The target is a DUF6504 domain-containing protein from Verrucomicrobiota.

Target sequence: MFLTPIQVESYAGHKADETPRRFYWQGQWLGVEEVLDRWHQIESKPEWPRADYFKVRASDNHLYLLKHDLESGEWHLGRRW

Starting antibody Fv, numbered sequentially along its heavy (H:) and light (L:) chains: VH: QVQLQESGPGLVKPSETLSLTCTVSGFDIDTELLHWVRQAPGKGLEWLGVIFGEEYIGYNTPFTSRLTISVDTSKNQFSLKLSSVTAADTAVYYCARRQSGYFDHWGQGTLVTVSS VL: EIVLTQSPDFQSVTPKEKVTITCRASQSVGSYLHWYQQKPDQSPKLLIKHASKLESGIPSRFSGSGSGTDFTLTINSLEAEDAATYYCQQGYFIHGTFGQGTKLEIK

Computed backbone of the complex, before any changes:
């Protein structure tokens, strides 16, 4: 699976509780209008690092999968629909 | 209308591979979290794993060496393969869709018996 | 690993009585605790989502409460059709953890 690094601004909170507010993609900031689903991945094996996933609807009315790597603090775009 | 339906052989010999397919309708298969759950006769529900498009696959820890979940978006199907089966793998197998943390739709379930 | 422990495992009940089933999580799941009803030879049926929200089409005699680690399913006036096995499930972590189940029978 290819994940594209992105910039994300999130609401204030604990690292594991951060929720995306907007993200930068293709030259513009897109607002998160709705978090449609989210799930936590807790590492049960070394190859499965701790991460949060967010399925969101953005201001362009498209759906996005966002991944927040809780170890590195980096965000990635997984898919757009 | 959202529907999921399991299909595959109802009898599998020990040491062979159990193979099931779930056919979905009423939604795009690559936009939803899709799971396999099983239930041995008279026992509780046991989660096996999840797939989300090509972006995410997760397996329950005891099954990581034997279980493969895959998706075929052109057919609106996702599949389960469980290798090296024994009698302990006899169960009703369900496919299910998860939304917002809960399973909102389930297939009818299919019994797979592992017997020599 | 998160463990969900239900109580009781089994209960024989009289119609019109109040029934309470509990689910305790080994660590907090917030409000991501859901309840299912399963009758013989059927798939599980969602009753309560997010601890306390009744699923559409489920009778109002069913209710849920709790947060964090301690959760309760209540049937306020049991009907004969409520004889079934009940499961809790946590949905905070991607692993779909289920409780061991609670079987209700009619006396």
């Amino acid at each position: 699976m290819f994940l594209t690094p992105i910039q994300v601004e999130s609401y204030a909170g604990h690292k594991a509780d951060e929720t995306p507010r907007r993200f930068y993609w293709q030259g513009q900031w897109l607002g998160v209008e709705e978090v449609l689903d989210r799930w936590h991945q807790i590492e049960s094996k070394p190859e499965w690092p701790r991460a949060d996933y967010f399925k969101v609807r953005a201001s362009d009315n498209h759906l996005y999968l966002l991944k927040h790597d809780l170890e590195s603090g980096e965000w990635h775009l997984g898919r757009r629909w | 209308q959202v529907q999921l339906q399991e299909s595959g052989p109802g009898l599998v010999k020990p040491s062979e591979t159990l193979s099931l397919t779930c056919t979905v309708s009423g939604f795009d298969i690559d936009t939803e979290l899709l799971h396999w759950v099983r239930q041995a006769p008279g026992k509780g529900l046991e989660w096996l794993g999840v797939i989300f498009g090509e972006e995410y696959i997760g397996y329950n820890t005891p099954f990581t060496s034997r279980l493969t979940i895959s998706v075929d978006t052109s057919k609106n199907q996702f599949s389960l393969k469980l290798s090296s089966v024994t009698a302990a793998d006899t169960a009703v197998y369900y496919c299910a869709r998860r939304q917002s943390g809960y399973f909102d739709h389930w297939g009818q379930g299919t019994l797979v018996t592992v017997s020599s | 690993e998160i463990v969900l422990t239900q109580s009781p495992d089994f209960q024989s009940v009289t119609p019109k009585e109040k029934v309470t089933i509990t689910c305790r999580a080994s660590q907090s799941v917030g409000s991501y605790l859901h309840w299912y009803q399963q009758k013989p030879d059927q798939s599980p049926k969602l009753l309560i989502k997010h601890a306390s929200k009744l699923e559409s089409g489920i009778p109002s005699r069913f209710s849920g409460s709790g947060s964090g680690t301690d959760f309760t399913l209540t049937i306020n006036s049991l009907e004969a059709e409520d004889a079934a096995t009940y499961y809790c499930q946590q949905g905070y972590f991607i692993h779909g953890t289920f409780g061991q189940g609670t079987k209700l029978e009619i006396k």

All structures and binding effects described here are computed rather than measured.

## Variant 1: H:Y59F

H:Y59, in CDR-H2, rests against target W48. How does H:Y59F, which removes its hydroxyl, alter the interaction?

Predicted binding is essentially unaltered, so the starting design remains the reference, the best design so far. H:F59 makes no lasting contact, and framework residue H:T64 leaves target K45, suggesting that neither contact contributes much.

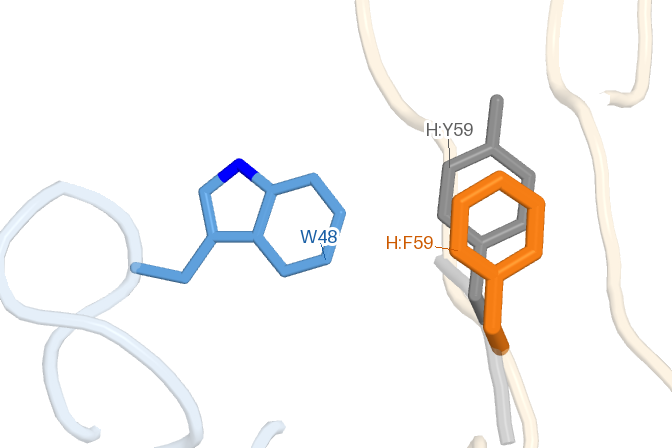
H:Y59F beside target W48, with the old side chain in gray, the new one in orange and the target in blue. Each close-up shows one of several predicted models, with close polar atoms joined by dashes; the text goes by what most predictions agree on, which may be fewer bonds.

## Variant 2: H:E54I

H:E54, in CDR-H2, only grazes target M1 and R79. Does the H:E54I variant hold the target more tightly?

Seemingly not; its modelled grip stays similar. Isoleucine merely brushes R79, so this position is probably too peripheral for its charge to matter.

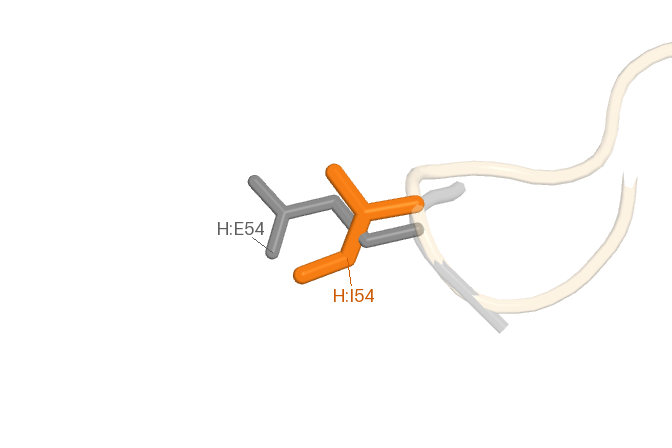
H:E54I, with no target residue near enough to be drawn.

## Variant 3: H:S100D

H:S100, in CDR-H3, hydrogen-bonds through its backbone to target D37. Is H:S100D predicted to improve on the reference?

No, the two are roughly equal. The backbone bond survives, although the new carboxylate sits near the like charge of D37. A bond that needs no particular side chain may explain the tolerance.

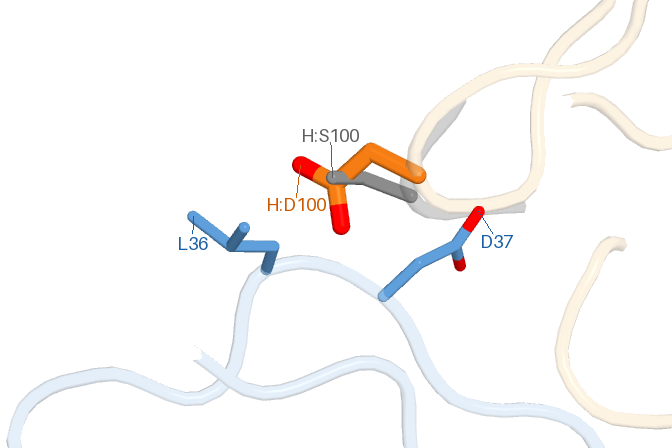
H:S100D with target L36 and D37.

## Variant 4: L:G96I

L:G96, in CDR-L3, has no stable contact with the target. Would L:G96I bind less well than the reference?

No, it is predicted to bind better, and it becomes the reference. Isoleucine makes no stable contact either, but elsewhere H:R98 gains packing and a salt bridge with target D37, and the H:D30 backbone bonds to target W81. Packing is lost between H:D30 and target R79, H:Y56 and target Y53, and H:T64 and target K45. The benefit appears indirect: replacing flexible glycine with a branched side chain may steady the neighboring loops.

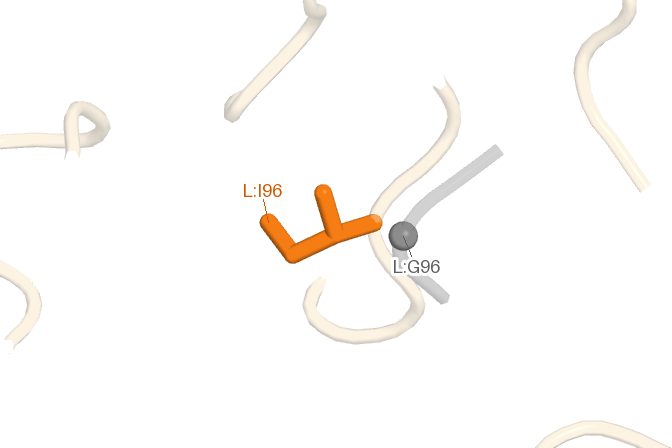
L:G96I, with no target residue near enough to be drawn.

## Variant 5: L:F93S

L:F93, in CDR-L3, lies against target H40 and I42. How would binding shift if the reference, now carrying L:G96I, took on L:F93S?

It is not expected to shift. Serine hardly reaches either residue, while H:Y56 gains packing and a hydrogen bond with target W39. Either the ring contributes little or these gains offset its loss.

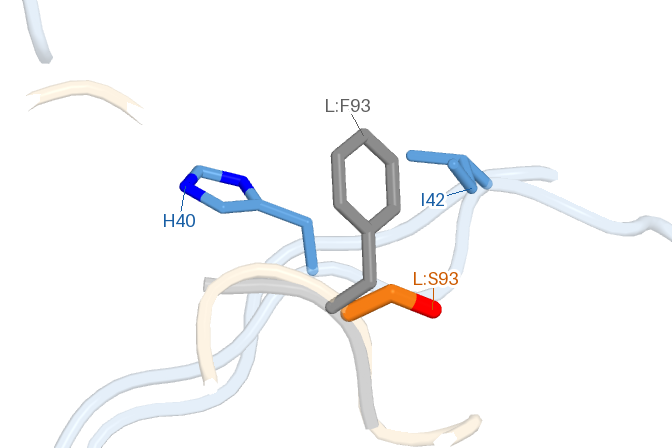
L:F93S with target H40 and I42.

## Variant 6: H:G101N

The backbone of H:G101, in CDR-H3, hydrogen-bonds to target D37. Is there any binding penalty from H:G101N?

Yes, a penalty is predicted, and glycine stays. Asparagine loses the bond and only skims D37. H:R98 also loses its packing against D37 and its bond to the backbone of target R38, although H:F52 and H:Y56 gain contact with target K55 and Y53, respectively. A side chain here probably disturbs the close fit of CDR-H3.

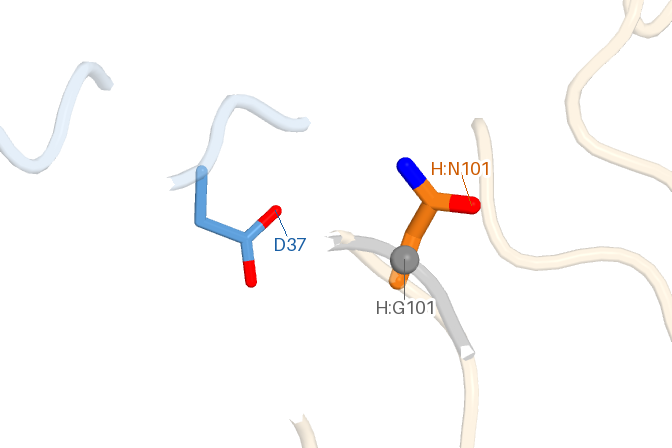
H:G101N with target D37.

## Variant 7: L:Y92F

L:Y92, in CDR-L3, leans on target R38 and H40 and bonds to H40 backbone to backbone. How does L:Y92F alter the interaction?

Computed binding is much the same. Phenylalanine gives up the R38 packing but keeps both interactions with H40, and H:Y56 meets target Y53. The hydroxyl seems dispensable.

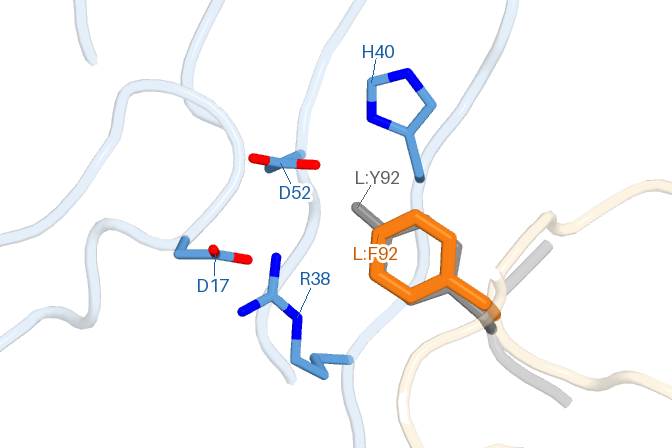
L:Y92F with target D17, R38, H40 and D52.

## Variant 8: H:E32Q

H:E32, in CDR-H1, forms a salt bridge with target K55. Does H:E32Q tighten the hold on the target?

Apparently not; the predicted hold is similar. Neutral glutamine only brushes K55, while H:Y56 packs against and bonds to target W39. The bridge may be worth little once the cost of stripping water from its charges is paid.

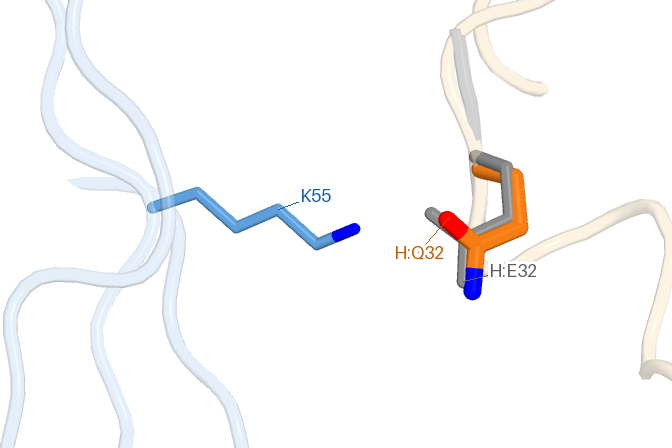
H:E32Q with target K55.

## Variant 9: L:F93D

The reference still has L:F93 against target H40 and I42. Is L:F93D predicted to be an improvement?

No, it comes out about level. Aspartate touches I42 and hydrogen-bonds to its backbone, while L:Y92 gains contact with I42 and L:I94 with target Q41. Since serine is also tolerated, this position appears not to need a ring.

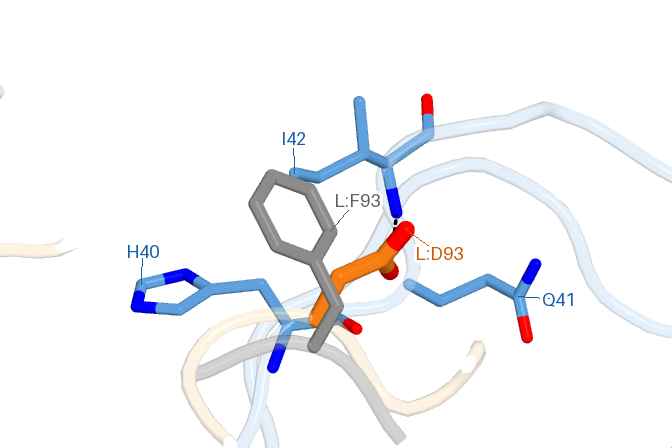
L:F93D with target H40, Q41 and I42.

## Variant 10: L:Y32W

L:Y32, in CDR-L1, sits against target R38. Would L:Y32W bind less well than the reference?

No, it is expected to bind about as well. Tryptophan keeps the R38 contact, and H:Y56 picks up target Y53. Aromatic faces suit arginine, and the larger ring seems to add nothing.

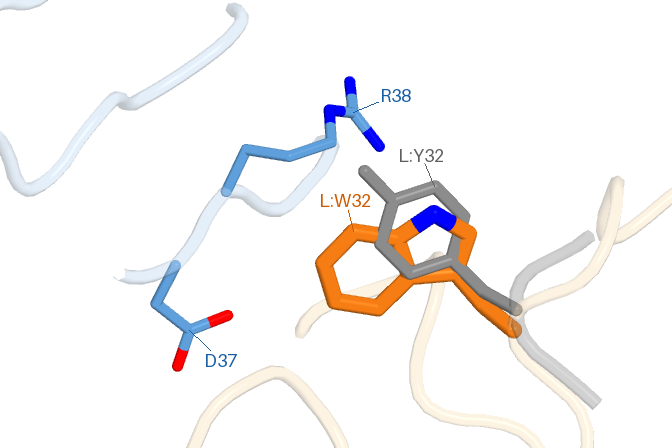
L:Y32W with target D37 and R38.

## Variant 11: H:F52D

H:F52, in CDR-H2, covers a hydrophobic patch formed by target W39, L65 and W81. How would binding shift with H:F52D?

By prediction, it would hardly shift. Aspartate gives up that packing and only grazes target R79. The contacts do not explain why so much can be lost without a penalty.

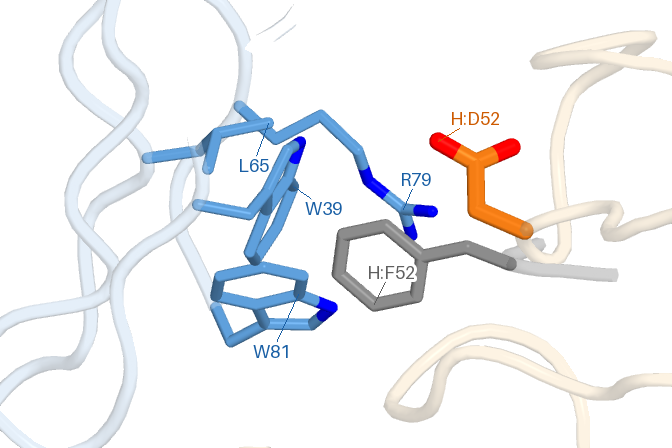
H:F52D with target W39, L65, R79 and W81.

## Variant 12: H:Y56K

In the reference, H:Y56 of CDR-H2 makes only glancing contact with target Q41. Does H:Y56K carry a binding penalty?

None is predicted, and no bonus either. Lysine finds no lasting partner, while H:I57 settles against target W39. The tyrosine's contacts come and go between variants, which suggests a minor role.

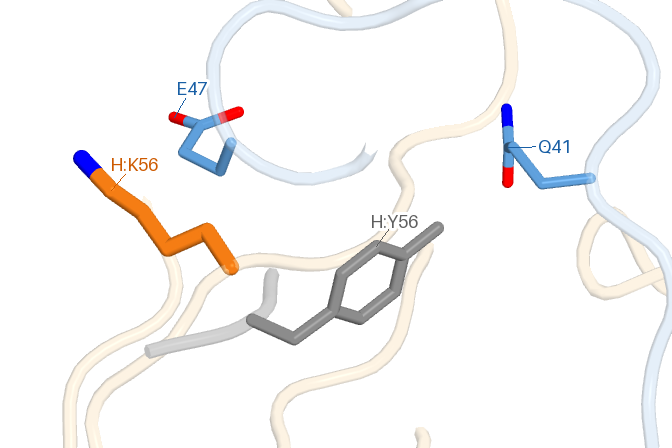
H:Y56K with target Q41 and E47.

## Variant 13: L:Y92L

L:Y92 contacts target R38 and H40, pairing its backbone with that of H40. What does L:Y92L do to the interaction?

It leaves the modelled strength about the same. Leucine keeps the H40 packing and bond, but not the R38 contact. H:Y56 gains contacts with target W39 and Y53, while H:F52 leaves W39 and H:D30 loses its backbone bond to target W81. As with phenylalanine, the preserved backbone pairing may matter more than the side chain.

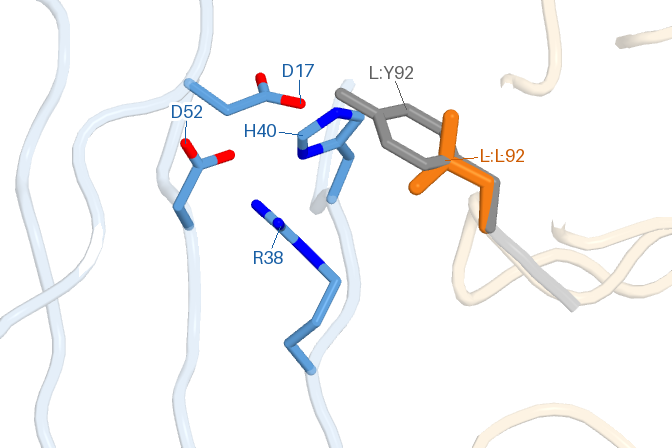
L:Y92L with target D17, R38, H40 and D52.

## Variant 14: L:G91H

L:G91, in CDR-L3, scarcely reaches target R38. Does the L:G91H variant grip the target more tightly?

Seemingly not; its predicted grip loosens, and glycine is kept. Histidine engages R38 no better. The backbone bond from L:Y92 to target H40 disappears, as does the packing of L:Y32 on R38 and of H:R98 on target D37. New contacts of H:D30 with target R79 and H:Y56 with target Y53 apparently fail to compensate. The added bulk probably displaces neighboring loops.

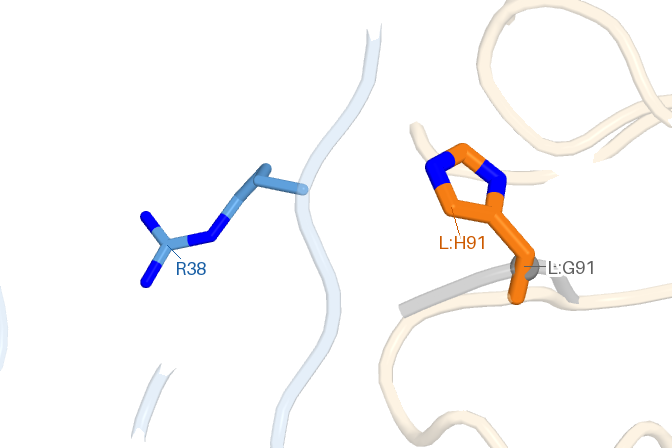
L:G91H with target R38.

## Variant 15: H:F52L

H:F52 rests on target W39, L65 and W81. Is H:F52L predicted to improve on the reference?

Yes, it is an improvement and becomes the reference. Leucine packs against W81 alone, H:D30 adds a hydrogen bond to W81, and H:Y56 packs against and bonds to W39. Given that aspartate brings no gain, a smaller but still nonpolar side chain may let its neighbors settle while retaining W81. The same H:Y56 contacts occur in neutral variants, so they are unlikely to be the whole explanation.

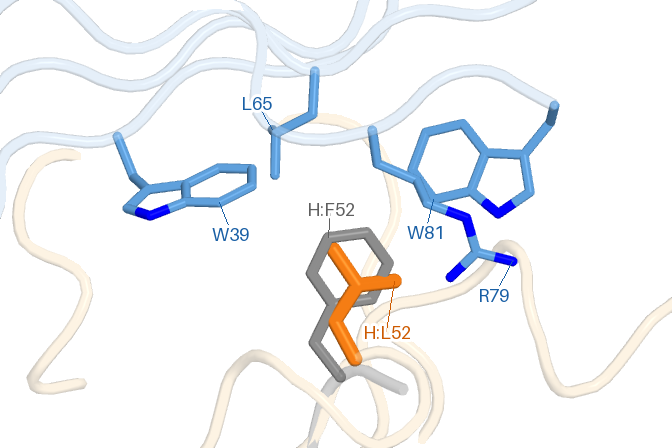
H:F52L with target W39, L65, R79 and W81.

## What this target wants

The best design overall is H:F52L/L:G96I, predicted to bind far better than the start.

Its sequence: VH: QVQLQESGPGLVKPSETLSLTCTVSGFDIDTELLHWVRQAPGKGLEWLGVILGEEYIGYNTPFTSRLTISVDTSKNQFSLKLSSVTAADTAVYYCARRQSGYFDHWGQGTLVTVSS VL: EIVLTQSPDFQSVTPKEKVTITCRASQSVGSYLHWYQQKPDQSPKLLIKHASKLESGIPSRFSGSGSGTDFTLTINSLEAEDAATYYCQQGYFIHITFGQGTKLEIK

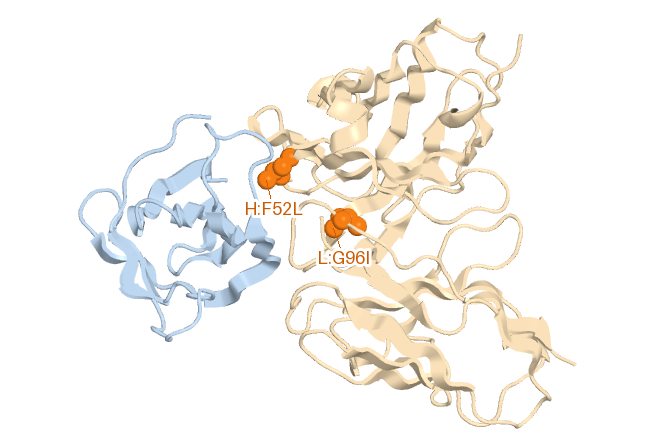
The whole H:F52L/L:G96I complex, with the target in pale blue, the binder in pale orange and the changed side chains as orange spheres.

The predictions favor a close fit along the target strand from D37 to Q41. Target D37 takes a salt bridge from positively charged H:R98 and a backbone bond from H:G101. The backbones of L:Y92 and L:I94 pair with target H40, nonpolar H:L33 and L:I94 cover target W39, and an aromatic residue at L:32 meets target R38. Beyond this strand, acidic H:D30 and H:E55 pair with target R79, while H:T31 and H:L52 lie against target W81.

The favored side chains are leucine at H:52 and isoleucine at L:96, the latter apparently acting indirectly. The changes tried at H:32, H:54, H:56, H:59, H:100, L:32, L:92 and L:93 make little predicted difference. The predictions argue against replacing the glycines at H:101 and L:91, where the larger residues tried each cost contacts along the target strand.